# Tuning a helical minibinder for an LprI-like protein

The target is a lysozyme inhibitor LprI-like N-terminal domain-containing protein, possibly just one domain of it.

Target sequence: MINRMRPVENELNSYTYENTRYCAEFLGYREKLHQKWDEELTKIYRLLMSKYSDSQKKSLKSEEIAWIKKRQKAIDKISSEMNGCLGGVVIENTEIDTIKSRAIELARRYDGL

Starting minibinder, 65 residues: MKKRTKKILKYIAAIADLINEFEEIVENIKRRSGDDDDEDEELLEKALKVLLELIEPIIEKIANA

Backbone model:
């Protein structure tokens, strides 16, 4: 649930580049937030699949496969162009934003049922 | 050197490091582009957004030091 994630985001976003000991520690917190949003997306996807008709399930699965490919293509482009700590943060922030936006979209569909 | 001044110089060094990484990213993107590319502009905007997000808290610490 999106409101469930607010305290998780508040905690993990409190770790910044300057208040951590080194970039890998900072990136570790970004990666954890990325993982938490991936878990939420998986949950809402499963909830929709539990309510959807066979036709709706097939459509959502096809849509999600296309979304995964588009996301991976965007991340591959970033990783080929960007190095260092800043590059790593761009990757993780892009993953977080992309997954969060998708989870919110699917949650909105679920609420409309 | 005063403790406050030493801390401010450390923050300034951190900003400089981030700007240097950003400049390297810009040069890498430019090396690959023969034309302006909408995808390259989007990548530059993403990198700039992150750069500013990382620098902003450091600037606040300097201002409040």
């Amino acid at each position: 649930m999106i409101n469930r994630m607010r305290p998780v985001e508040n905690e993990l976003n409190s770790y910044t580049y300057e208040n951590t000991r080194y970039c890998a520690e900072f990136l570790g917190y970004r990666e954890k937030l990325h993982q938490k949003w991936d878990e939420e997306l998986t949950k809402i996807y499963r909830l929709l699949m539990s309510k959807y008709s066979d036709s709706q399930k097939k459509s959502l699965k096809s849509e999600e496969i296309a979304w995964i490919k588009k996301r991976q293509k965007a991340i591959d482009k970033i990783s080929s162009e960007m190095n260092g700590c800043l590059g790593g943060v761009v990757i993780e922030n892009t993953e977080i934003d992309t997954i969060k936006s998708r989870a919110i979209e699917l949650a909105r569909r679920y609420d409309g049922l | 050197m005063k403790k406050r001044t030493k801390k401010i110089l450390k923050y300034i060094a951190a900003i400089a490091d981030l700007i240097n990484e950003f400049e390297e990213i810009v040069e890498n993107i430019k090396r690959r582009s023969g034309d302006d590319d909408d995808e390259d502009e989007e990548l530059l905007e993403k990198a700039l957004k992150v750069l500013l997000e990382l620098i902003e808290p450091i600037i606040e610490k300097i201002a409040n030091a």

The target's site is mostly helical. It combines hydrophobic residues (Tyr17, Phe26, Met82, Leu86, Val89, Val90) with charged ones (Glu18, Lys77, Glu81), and the binder meets it with two helices. All structures and effects here are computed by a model, not measured. Each mutant is built on the running best and compared with it.

## Histidine in place of Arg32

Arg32, on the binder's first helix, forms a salt bridge with target Glu81. What is the verdict on histidine here?

Prediction: Favourable; binding goes up.

His32 hydrogen-bonds to Glu81 and rests against it, so a compact polar ring may suit this spot better than a long cation. The mutant becomes the running best.

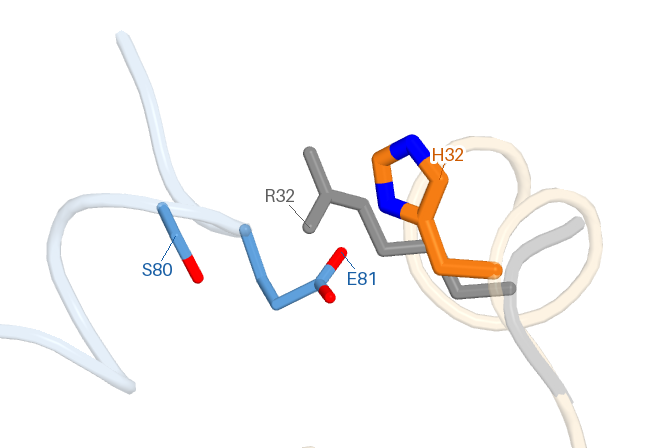
Histidine (orange) in place of Arg32 (gray), with target Ser80 and Glu81 (blue). Dashes in these pictures mark polar contacts in a single prediction; the discussion ignores those that don't recur across predictions.

## Isoleucine in place of Leu54, glutamate in place of Lys61

On the second helix, Leu54 touches target Tyr17, Phe26 and Val89, while Lys61 meets Glu18. Weaker or stronger with both mutations?

Prediction: Much weaker.

No reliable binding pose emerges. Isoleucine's earlier branch may fit poorly, or the new glutamate may repel target Glu18.

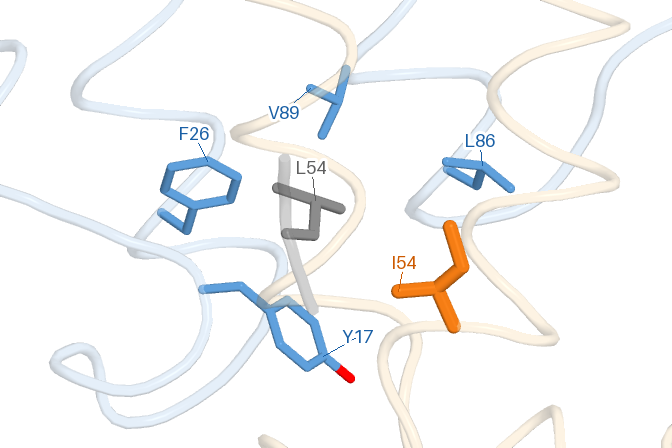
Isoleucine in place of Leu54, overlaid on the earlier pose, with target Tyr17, Phe26 and Val89.

## Lysine in place of His32

His32 hydrogen-bonds to target Glu81. Is lysine an upgrade?

Prediction: No, it's a downgrade.

Lys32 bonds to the backbone of target Ser80 instead. Engaging Glu81 seems to matter more than carrying a positive charge.

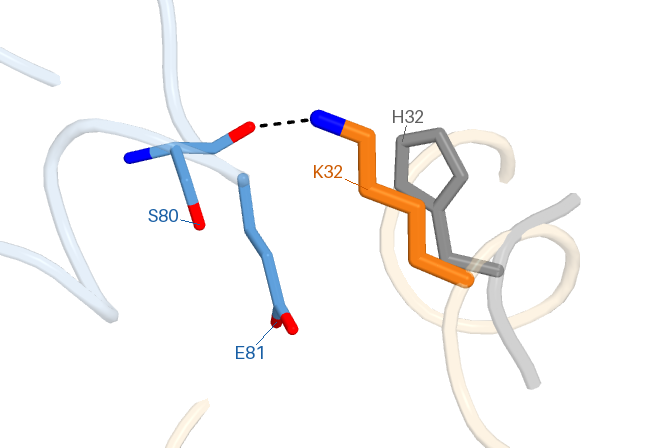
Lysine in place of His32, with target Ser80 and Glu81.

## Serine in place of Leu18, arginine in place of Pro57

Leu18, on the first helix, leans on target Tyr17; Pro57, on the second, grazes Glu18. Do these mutations make the binder less sticky?

Prediction: Yes, far less sticky.

The model cannot place this mutant confidently. Serine probably sacrifices hydrophobic contact, though arginine may share the blame.

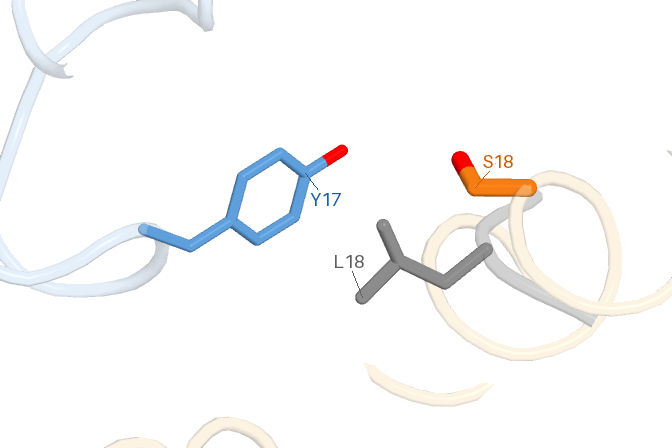
Serine in place of Leu18, overlaid on the earlier pose, with target Tyr17.

## Methionine in place of Ile29

Ile29, on the first helix, sits against target Glu81. How would you rate methionine?

Prediction: Unfavourable; binding goes down.

Met29 keeps that contact, while binder Asp40 gains a salt bridge to target Lys77 but nears the like-charged Glu81. These mixed changes don't clearly explain the drop.

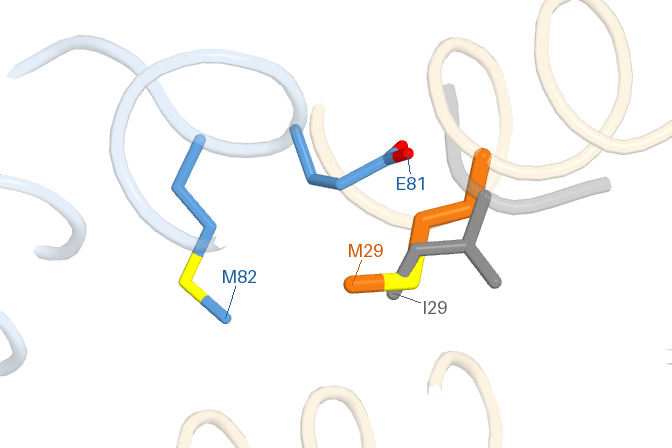
Methionine in place of Ile29, with target Glu81 and Met82.

## Phenylalanine in place of Asn28

Neighbouring Asn28 hydrogen-bonds to the backbone of target Glu81. Weaker or stronger with phenylalanine?

Prediction: Far weaker.

The pose becomes uncertain. Phenylalanine cannot make that bond, and its ring may crowd the target.

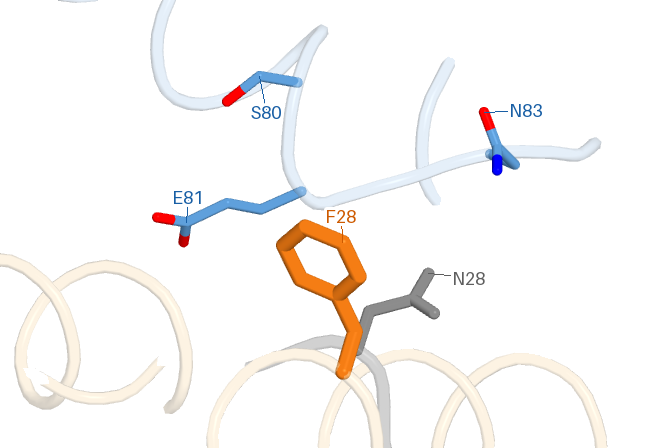
Phenylalanine in place of Asn28, with target Ser80, Glu81 and Asn83.

## Phenylalanine in place of Glu39, leucine in place of Val50

On the second helix, Glu39 touches target Lys77, and Val50 nestles among Leu86, Val89 and Val90. Is this pair an upgrade?

Prediction: No, it's a steep downgrade.

Leu50 keeps the same partners, Phe39 finds no lasting contact, and binder Leu43 loses target Lys77. Removing an acid near that lysine could hurt, as could extra bulk at position 50.

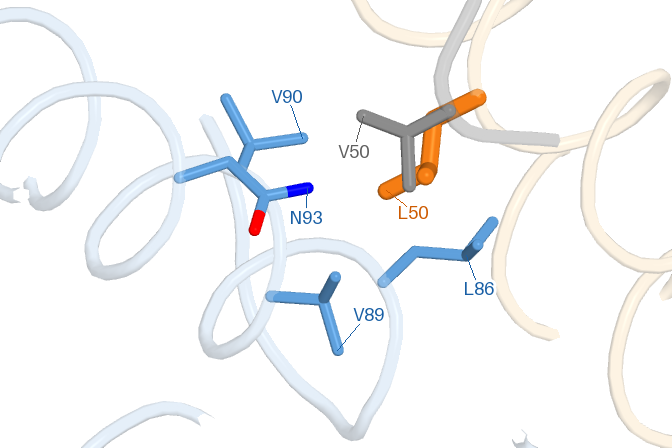
Leucine in place of Val50, with target Leu86, Val89, Val90 and Asn93.

## Glycine in place of Ile25, lysine in place of Asn64

Ile25, on the first helix, contacts target Met82 and Leu86; Asn64, near the binder's end, has no steady partner. Is this mutant less sticky?

Prediction: No, it becomes stickier.

Gly25 only brushes target Glu81 and Met82, and Lys64 stays free. A few contacts lapse elsewhere, but binder Asp40 pairs with target Lys77, and binder Lys46 touches Val90 and hydrogen-bonds to Thr94. Removing bulk may let the helices settle differently, though neither mutation is tested alone. Both carry forward.

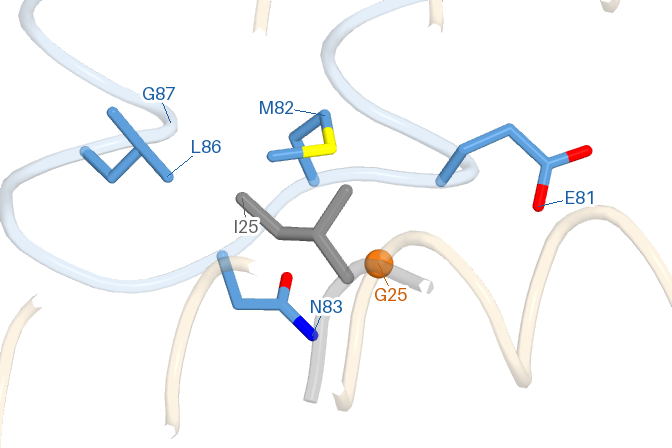
Glycine in place of Ile25, with target Glu81, Met82 and Leu86.

## Methionine in place of Ala14, histidine in place of Ile29

On the first helix, Ala14 just reaches target Tyr17, and Ile29 rests on Glu81. What verdict does this pair earn?

Prediction: Very unfavourable; binding falls sharply.

No dependable pose appears. Either replacement could fit badly, and position 29 has already proved sensitive.

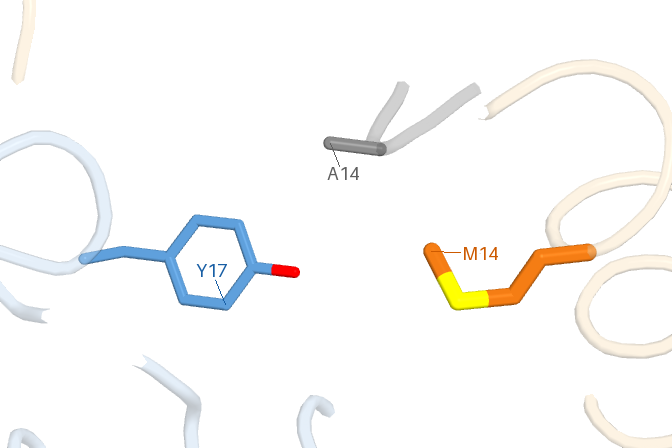
Methionine in place of Ala14, overlaid on the earlier pose, with target Tyr17.

## Glutamine in place of Glu21

Glu21, on the first helix, lies against target Gly84, Cys85 and Leu86, hydrogen-bonding to the backbone of the last two. Weaker or stronger with glutamine?

Prediction: Weaker.

Gln21 keeps the bonds but packs only against Leu86. Backbone NH groups at the start of a helix generally favour a negative partner, which may explain glutamate's edge.

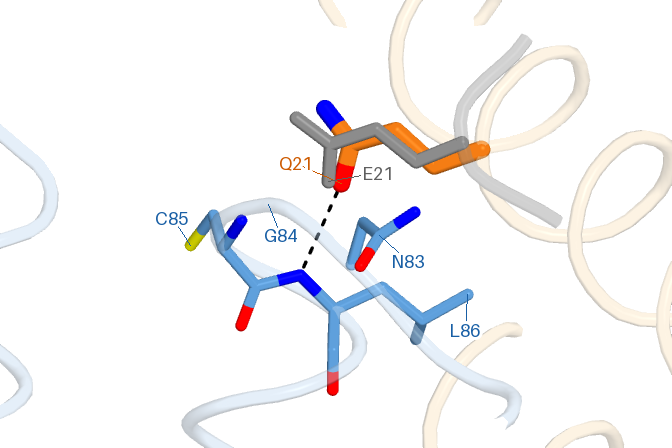
Glutamine in place of Glu21, with target Gly84, Cys85 and Leu86.

## Phenylalanine in place of Glu21, lysine in place of Pro57

Glu21 holds that same backbone, and Pro57 now rests on target Glu18. Do these mutations improve on the running best?

Prediction: No, they're a major downgrade.

The model finds no convincing arrangement. Losing the backbone bonds is a likely cause, though lysine's effect can't be separated.

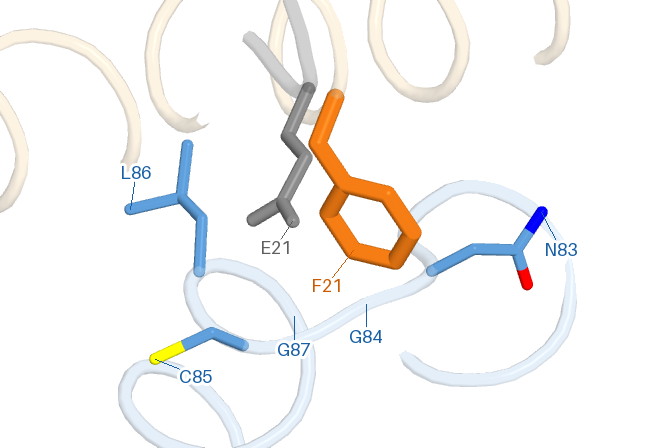
Phenylalanine in place of Glu21, overlaid on the earlier pose, with target Gly84, Cys85 and Leu86.

## Glutamine in place of Ala14, leucine in place of Ile58

Ala14 skims target Tyr17, which Ile58 contacts from the second helix. Does the binder lose stickiness with both replaced?

Prediction: No, it gets stickier.

Gln14 lies against Tyr17 and Leu58 against target Glu18. Binder Tyr11 gains a hydrogen bond to Glu18, and binder Leu18 adds contacts with Cys85 and Leu86. Together the mutations seem to seat this end more snugly, and both join the running best.

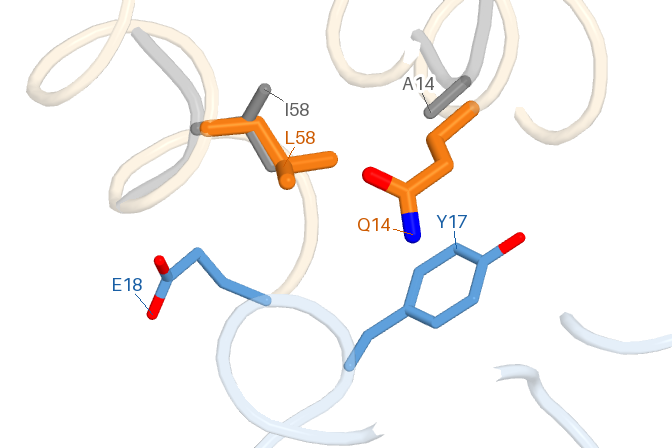
Glutamine in place of Ala14 and leucine in place of Ile58, with target Tyr17 and Glu18.

## Isoleucine in place of Leu44

Leu44, on the second helix, makes no lasting target contact. What is the verdict on isoleucine?

Prediction: Neutral; binding is about flat.

Ile44 has no steady partner either, probably why the swap matters little. The running best keeps leucine.

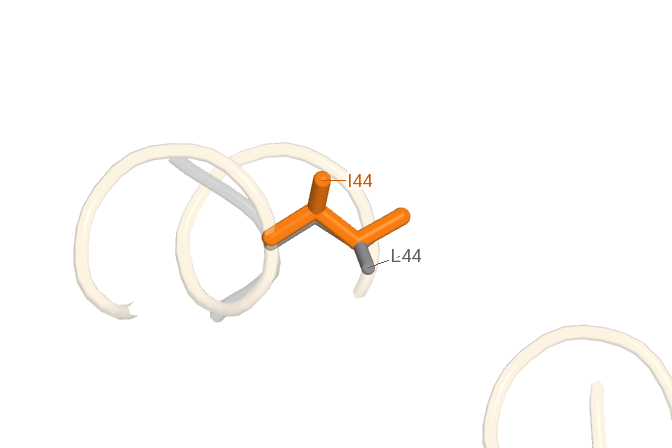
Isoleucine in place of Leu44, with no target residue close enough to draw.

## Glutamine in place of Glu21, arginine in place of Glu60

Glu21 bonds to the backbone of target Cys85 and Leu86; Glu60, on the second helix, has no regular target partner. Weaker or stronger with both changed?

Prediction: Weaker.

Gln21 retains the bonds and Arg60 stays free, but binder Tyr11 and Leu18 lose their recent gains. Glutamine's earlier result points to the missing charge at position 21.

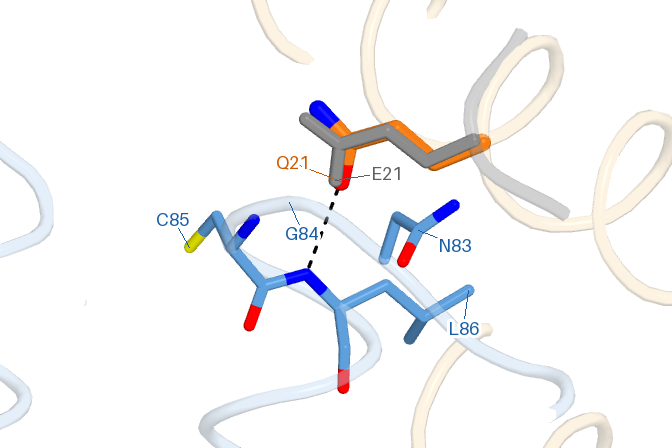
Glutamine in place of Glu21, with target Asn83 through Leu86.

## Tryptophan in place of Pro57

Pro57 lightly touches target Glu18. Is tryptophan an upgrade?

Prediction: No, it's a large downgrade.

Trp57 reaches target Thr16 and Phe26, but the binder shifts: its Tyr11 loses Glu18, and its Gln14 and Leu18 leave Tyr17. The big ring apparently displaces more useful contacts.

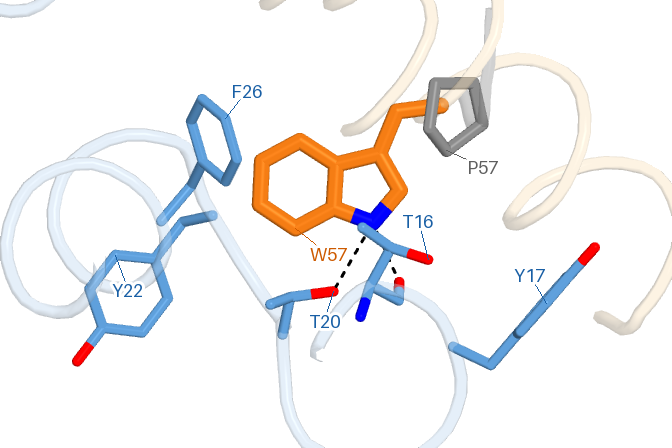
Tryptophan in place of Pro57, the old binder overlaid on the new pose, with target Thr16, Tyr17 and Phe26.

## Tryptophan in place of Asp40, asparagine in place of Leu58

On the second helix, Asp40 pairs with target Lys77 close to Glu81, and Leu58 touches Glu18. Does this mutant become less sticky?

Prediction: Yes, much less sticky.

Its placement is unresolved. Giving up the salt bridge, leucine's packing, or both could be responsible.

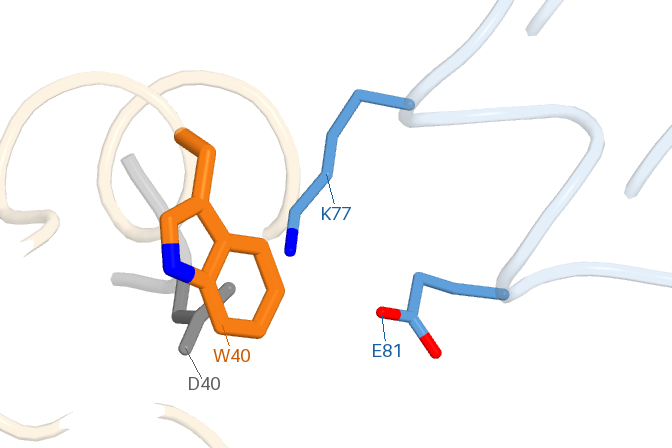
Tryptophan in place of Asp40, overlaid on the earlier pose, with target Lys77 and Glu81.

## Phenylalanine in place of Tyr11

Tyr11, on the first helix, hydrogen-bonds to target Glu18. What verdict would you give phenylalanine?

Prediction: Strongly unfavourable; binding drops steeply.

Phe11 holds no steady contact, and the pose shifts. Only a hydroxyl is removed, suggesting that its bond anchors this end.

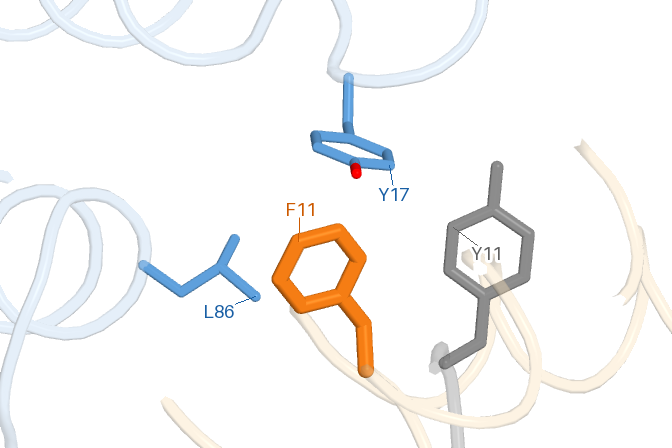
Phenylalanine in place of Tyr11, the old binder overlaid on the new pose, with target Tyr17 and Leu86.

## What this target wants

The best design overall carries Gln14, Gly25, His32, Leu58 and Lys64. It is predicted to bind far better than the start, with a confidently modelled interface.

Final sequence: MKKRTKKILKYIAQIADLINEFEEGVENIKRHSGDDDDEDEELLEKALKVLLELIEPLIEKIAKA

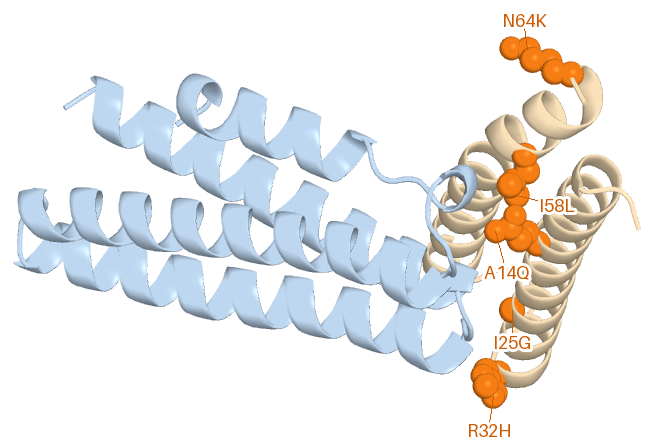
The final complex, with the target pale blue, the binder pale orange and changed side chains as orange spheres.

The predictions favour specific polar anchors on the binder's first helix: tyrosine at 11 for target Glu18, glutamate at 21 for the Cys85 and Leu86 backbone, and asparagine at 28 and histidine at 32 for Glu81, with isoleucine at 29 alongside.

The binder's hydrophobic Leu18, Phe22, Leu43, Ala47, Val50 and Leu54 cover the target's nonpolar surface, while its Asp40 and Lys46 reach target Lys77 and Thr94. Gly25 with Lys64, and Gln14 with Leu58, are supported only as pairs.

The predictions argue against removing the hydroxyl at 11 or the charge at 21, lysine at 32, methionine at 29, and large aromatic rings at 28 or 57.